# Redesigning a nanobody against a gammaproteobacterial aminopeptidase

The target, an aminopeptidase from Gammaproteobacteria: MGVSQPAKFGEDWSDERVRGYLDRQPPAGDNADFHVLYTAYKHMRADDFARFLGYFLEAGRDIEARNADGQRLRDVIASHPQSAAFVQLLDDTAA

The starting nanobody, numbered sequentially along the chain: EVQLVESGGGVVQPGGSLRLSCVASRIDFSRNFFAWYRQTPGNQRDWLATITKSGLTFYADSVKGRFTVSRDNAKNTVYLQMNSLRPEDTALYYCRDIFDLYWGQGTLVTVSS

Predicted structure:
Amino acid sequence: MGVSQPAKFGEDWSDERVRGYLDRQPPAGDNADFHVLYTAYKHMRADDFARFLGYFLEAGRDIEARNADGQRLRDVIASHPQSAAFVQLLDDTAA
Amino acid sequence: EVQLVESGGGVVQPGGSLRLSCVASRIDFSRNFFAWYRQTPGNQRDWLATITKSGLTFYADSVKGRFTVSRDNAKNTVYLQMNSLRPEDTALYYCRDIFDLYWGQGTLVTVSS
């Protein structure tokens, strides 16, 4: 670890850093909203993802966005270890 | 437009507790997520906690273990229970639904001896 850890695991991200994930550009041909959701999932703890998802929805983005294989983020991560909080959050938001 | 009214702020000594309330109107309260934020002069508003429509809760590290967000759908009210308060918790506290750009007046919490 080259970088000092915060006093608690996962020192709070700035709002600017969290909101910045909305600007991630997908590879050509990929759904932009899916890409943004997946990128946020890969880099955030569930608490930060919950805040991010609020901004994602505030911006009118599509939580049901699908990748090239027809999968929503919820579908992709359902079998991932440590994904339960994210899945519950996605299910709660989509309903 | 959504209307959110925060209350319950006050002056408290370090180590003390306060319970904030946020009453919502003009919204389908039971289907919405709510969040608490706080702001000190000259700084951006800091996110503290989110509660989903089903009651899942998420917290900033700075308040995890000390603050608890909850909701009462029958009263269209979101709560923030603040325990073990510290001087750095002194701020103006806001609640917000996640779909709304509106910020109310907030409720002031002062933690000092």

All structures and outcomes here are computed predictions that have not been checked by measurement.

## Round 1: Lys53→Glu and Phe58→Leu

Lys53→Glu and Phe58→Leu, both in the binder's CDR2 loop, are expected to lower affinity sharply. In the starting design, Lys53 hydrogen-bonds to the target's backbone at Asp92 and Ala95, while Phe58 lies against target Ala46, Asp47, Ala50 and Leu89.

The variant cannot be placed reliably on the target. Glutamate may be repelled by Asp92 and leucine may fit poorly, but the two effects cannot be separated. The starting sequence remains the working design.

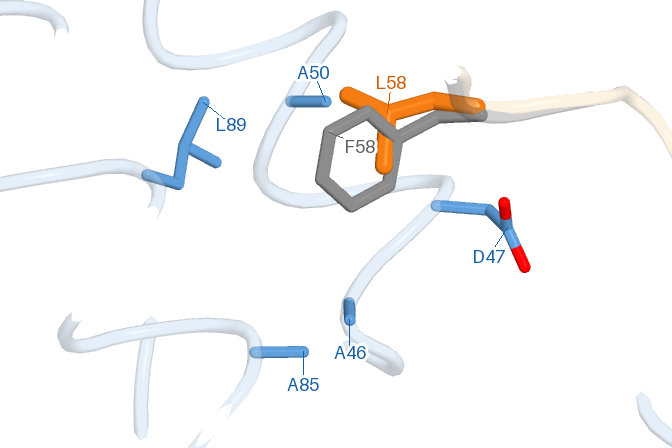
Phe58→Leu laid onto the earlier pose, with the old side chain gray, the new one orange, and target Ala46, Asp47, Ala50, Ala85 and Leu89 blue. Here and below, any dashes link polar atoms that lie close in one sampled model; the text counts only contacts that most of the models share.

## Round 2: Tyr59→Phe

By the model's reckoning, the Tyr59→Phe variant binds about as well as the working design. This CDR2 residue hydrogen-bonds to target Asp47 through its backbone, so the bond survives removal of the side-chain hydroxyl. Tyrosine stays.

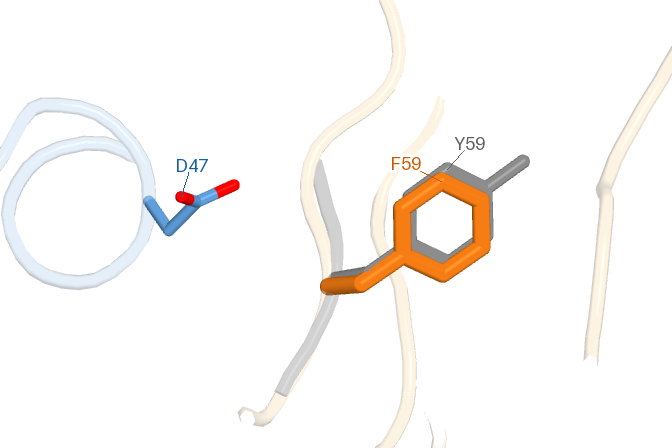
Tyr59→Phe beside target Asp47.

## Round 3: Ser54→Arg

The computed effect of Ser54→Arg in CDR2 is negative for binding. Serine hydrogen-bonds to target Asp92, and although arginine could in principle pair with that acid, the variant has no dependable pose. The site probably suits a short hydrogen-bond donor, and Ser54 is retained.

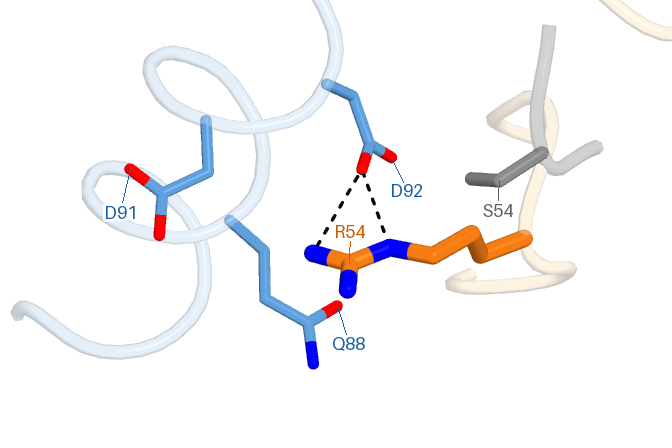
Ser54→Arg with target Gln88, Asp91 and Asp92.

## Round 4: Phe33→Arg and Arg96→Ile

Together, Phe33→Arg and Arg96→Ile decrease the binder's predicted affinity. Phe33 in CDR1 rests on target Asp92 and Thr93, and Arg96 in CDR3 forms a salt bridge with target Glu58.

The new contacts are uncertain. Losing either the aromatic surface or the charge pair could account for the decline, and neither substitution is kept.

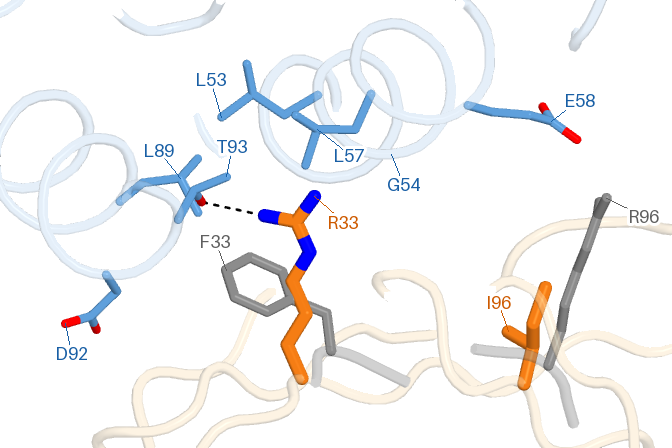
Phe33→Arg and Arg96→Ile among target residues including Leu57, Glu58, Asp92 and Thr93.

## Round 5: Ile98→Lys

When Ile98→Lys is modeled, the complex is destabilized. This CDR3 isoleucine covers target Gly54, where the absence of a side chain exposes the helix surface. The model does not settle on a structure for the variant, but burying a charge there would plausibly be costly. The substitution is dropped.

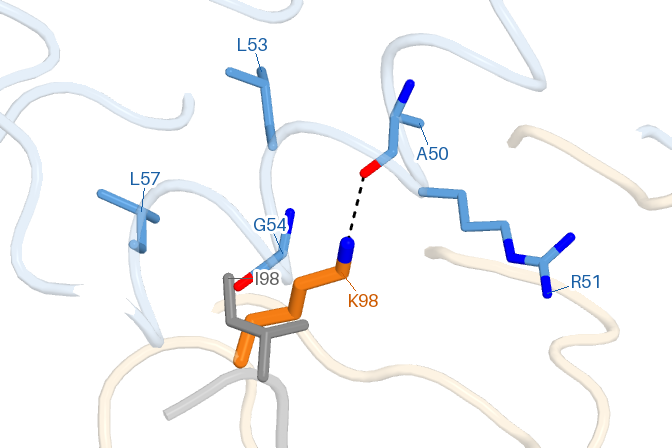
Ile98→Lys near target Ala50, Arg51, Leu53, Gly54 and Leu57.

## Round 6: Phe33→Thr and Lys53→Arg

The affinity forecast for Phe33→Thr with Lys53→Arg is a steep decline from the working design. Threonine removes the ring that meets target Asp92 and Thr93, while arginine preserves the positive charge beside Asp92 and Ala95.

Losing the ring is the more drastic chemical change, but with paired substitutions and no trustworthy pose, the cause remains open. Both are discarded.

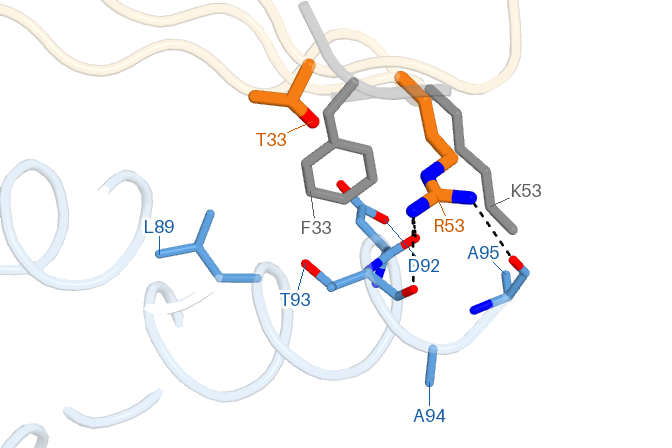
Phe33→Thr and Lys53→Arg with target Leu89 and Asp92 through Ala95.

## Round 7: Arg96→Gln

Arg96→Gln in the binder is expected to weaken affinity. Arginine sits in mixed surroundings, paired with target Glu58 but close to the like charge of target Arg19.

Neutral glutamine would remove both attraction and repulsion. Its placement is unresolved, but the result suggests that the salt bridge is worth more than the repulsion costs. Arg96 stays.

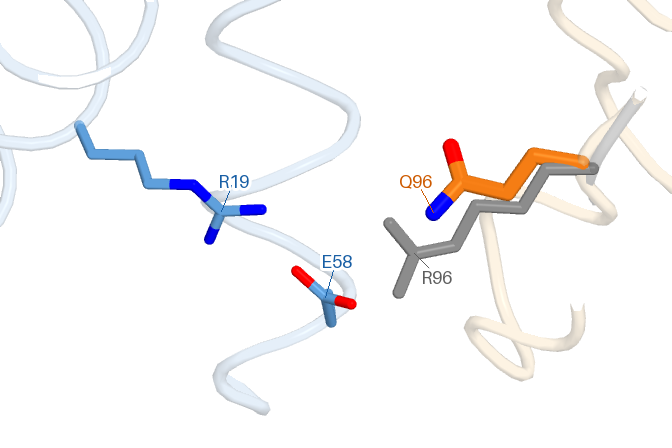
Arg96→Gln laid onto the earlier pose, with target Arg19 and Glu58.

## Round 8: Phe99→Leu

The model rates the Phe99→Leu variant a stronger binder than the working design. In CDR3, phenylalanine presses against target Leu57, whereas the smaller, still hydrophobic leucine only grazes it. That lighter contact does not explain the gain. Leu99 enters the working design.

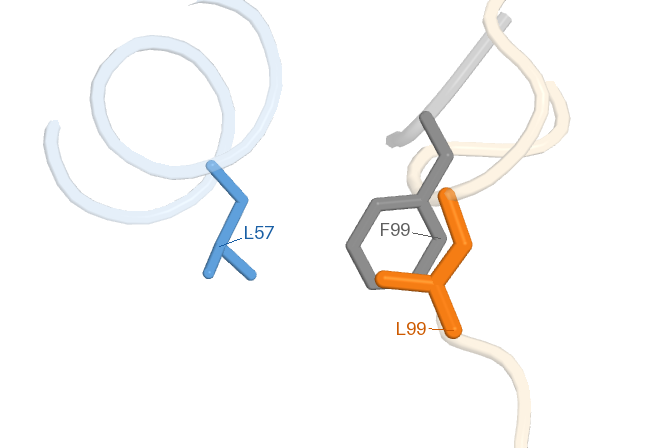
Phe99→Leu beside target Leu57.

## Round 9: Ile98→Phe

Computed against the updated working design, Ile98→Phe comes out positive for binding. Isoleucine by now only brushes target Gly54, while phenylalanine sits firmly on it. Nearby, binder Phe33 trades its contact with target Asp92 for one with Leu57.

A broad, nonpolar ring probably covers the flat patch over glycine well, which also fits lysine's poor showing here. Phe98 is carried forward.

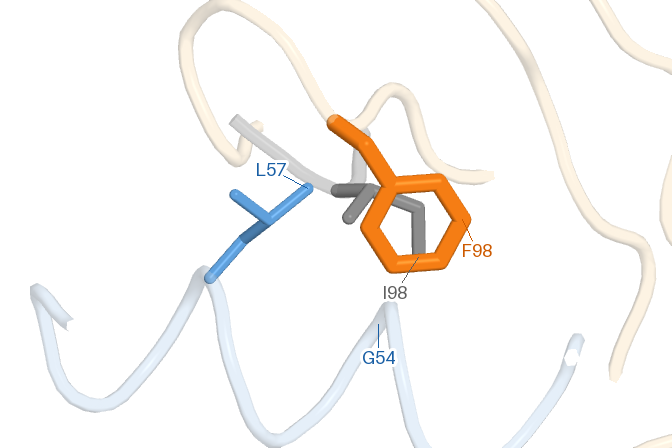
Ile98→Phe with target Gly54 and Leu57.

## Round 10: Phe33→Thr and Thr52→Asp

Combining Phe33→Thr and Thr52→Asp greatly decreases predicted affinity. In the working design, Phe33 touches target Leu57 and Thr93, and Thr52 in CDR2 both nestles against and hydrogen-bonds to target Asp92.

No clear binding arrangement emerges for the variant. Aspartate would set one acid against another, and threonine would cover less surface than the ring, so either could contribute. The pair is rejected.

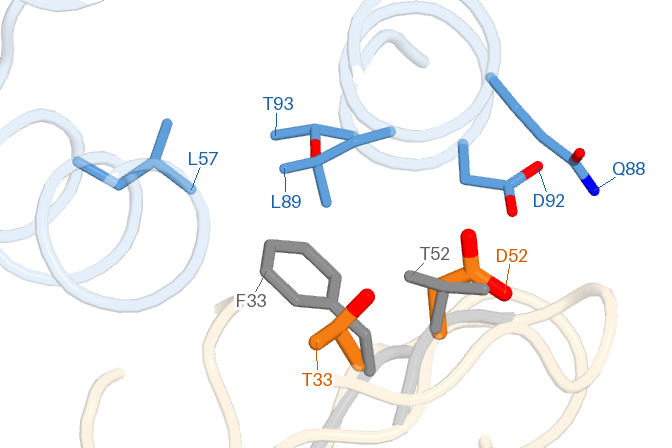
Phe33→Thr and Thr52→Asp laid onto the earlier pose, with target Leu57, Gln88, Leu89, Asp92 and Thr93.

## Round 11: Ser30→Asp

Modeling Ser30→Asp leaves the complex essentially unaffected. Neither residue at this CDR1 position makes lasting contact with the target, which is probably why the added charge is tolerated. The working design keeps serine.

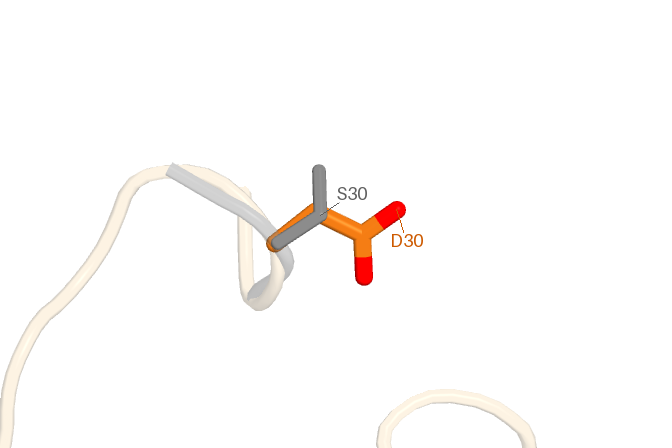
Ser30→Asp, with no target residue close enough to draw.

## Round 12: Lys53→Ser and Phe58→Ala

For Lys53→Ser with Phe58→Ala, predicted affinity improves on the working design. Lys53 at this stage leans on target Asp92 and hydrogen-bonds to the backbone of target Ala94; serine merely skims Asp92. Ala58 keeps phenylalanine's contact with target Asp47 but gives up Ala46, Ala50 and Leu89.

Elsewhere, binder Phe33 regains target Asp92, binder Tyr37 recovers a hydrogen bond to target Tyr55, and binder Leu56 reaches target Leu89. Binder Trp47 loses touch with target Asp47.

The smaller side chains may let their neighbors settle more closely, though neither substitution can be credited alone. Both join the working design.

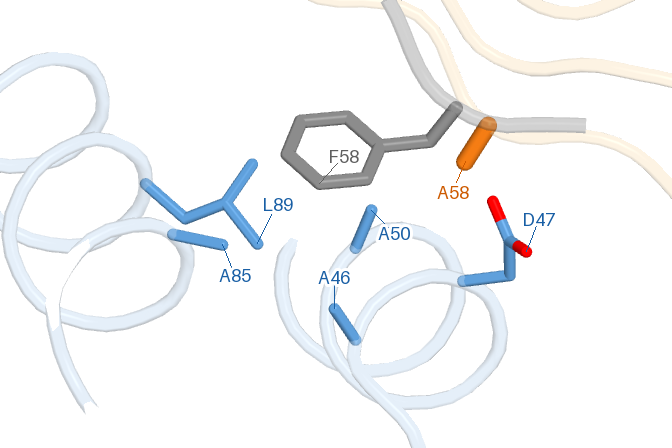
Phe58→Ala with target Ala46, Asp47, Ala50, Ala85 and Leu89.

## Round 13: Ser53→Asp

Ser53→Asp is expected to cut affinity severely. Serine makes only glancing contact with target Asp92, but charges can repel without touching. Although the variant's pose is uncertain, repulsion from Asp92 is a reasonable inference, consistent with the earlier pair containing Glu53. Ser53 remains.

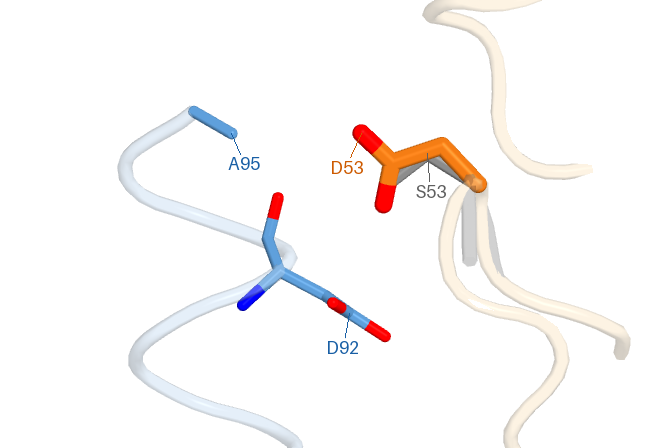
Ser53→Asp laid onto the earlier pose, near target Asp92 and Ala95.

## Round 14: Thr52→Val

According to the model, the Thr52→Val variant is a much weaker binder than the working design. Valine has nearly threonine's shape, with a methyl in place of the hydroxyl. It loses the hydrogen bond and packing with target Asp92 and meets target Leu89 instead.

Binder Phe33 also parts from Asp92, and binder Tyr59 loses its backbone bond to target Asp47. The hydroxyl thus appears to help position the wider interface, and Thr52 is kept.

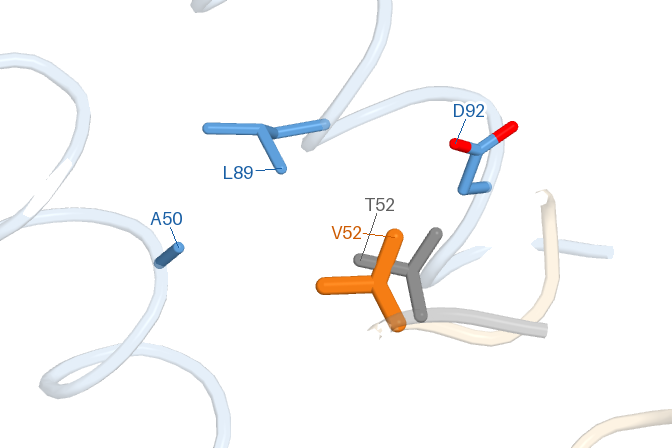
Thr52→Val with target Ala50, Leu89 and Asp92.

## Round 15: Ala58→Asn

The computed outcome of Ala58→Asn is strongly negative for binding. Alanine sits against target Asp47, while the asparagine variant cannot be positioned with confidence.

Size alone is an unlikely cause, since the larger phenylalanine fits in earlier designs. A polar amide may be poorly matched to the nonpolar patch of target Ala46, Ala50 and Leu89. Ala58 stays.

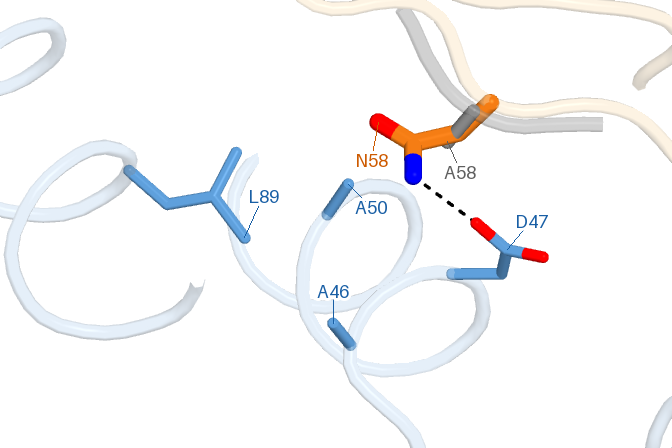
Ala58→Asn with target Ala46, Asp47, Ala50 and Leu89.

## Round 16: Phe33→Gly

Within the binder, Phe33→Gly causes a large drop in predicted affinity. The ring spans target Leu57, Asp92 and Thr93, and without it the model finds no convincing pose. Glycine removes that surface and may also loosen CDR1. This lone substitution supports a role for Phe33 that the earlier pairs could only suggest, and it is not adopted.

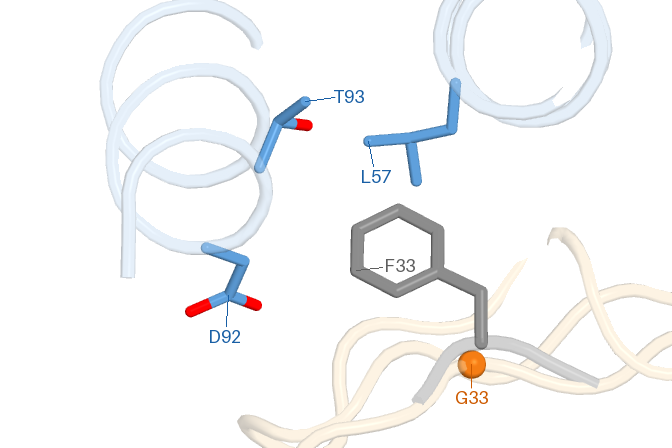
Phe33→Gly laid onto the earlier pose, with target Leu57, Asp92 and Thr93.

## The final design: Lys53→Ser, Phe58→Ala, Ile98→Phe and Phe99→Leu

The best design overall is the working design from round 12: EVQLVESGGGVVQPGGSLRLSCVASRIDFSRNFFAWYRQTPGNQRDWLATITSSGLTAYADSVKGRFTVSRDNAKNTVYLQMNSLRPEDTALYYCRDFLDLYWGQGTLVTVSS

It is predicted to bind far better than the starting nanobody, and its interface is modeled with confidence.

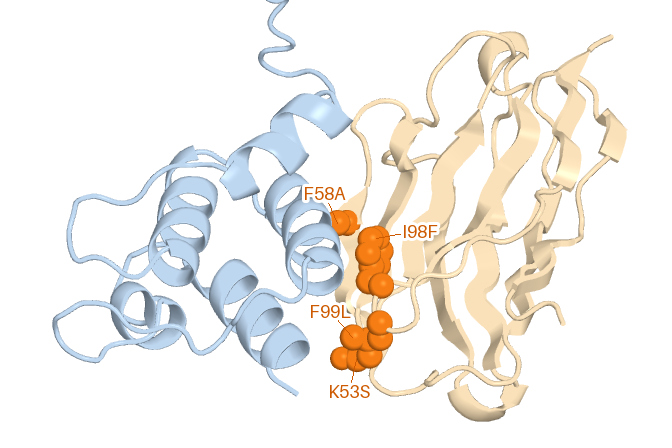
The whole final complex, with the target pale blue, the binder pale orange and the side chains that differ from the start as orange spheres.

## What this target wants from a binder

Around target Asp92, the predictions favor short, neutral hydrogen-bond donors, namely binder Thr52 and Ser54. Serine at binder position 53 and alanine at 58 are favored as a pair, even though they make less direct contact than the residues they replace.

Across the target's helices, the model prefers hydrophobic cover. Binder Phe33 bridges target Leu57, Asp92 and Thr93, binder Phe98 lies over target Gly54, Tyr55 and Leu57, and binder Leu99 rests on Leu57 in the final structure. Binder position 96 appears to benefit from a positive charge facing target Glu58.

The binder's framework also contributes, with Tyr37 hydrogen-bonding to target Tyr55, Trp47 resting on target Arg51, and Asp61 and Lys64 forming salt bridges with target Arg45 and Asp47, respectively. These positions are untested.

The predictions argue against acids near target Asp92, removing the hydroxyl at binder position 52 or the ring at 33, and introducing arginine at 54, asparagine at 58, glutamine at 96 or lysine at 98.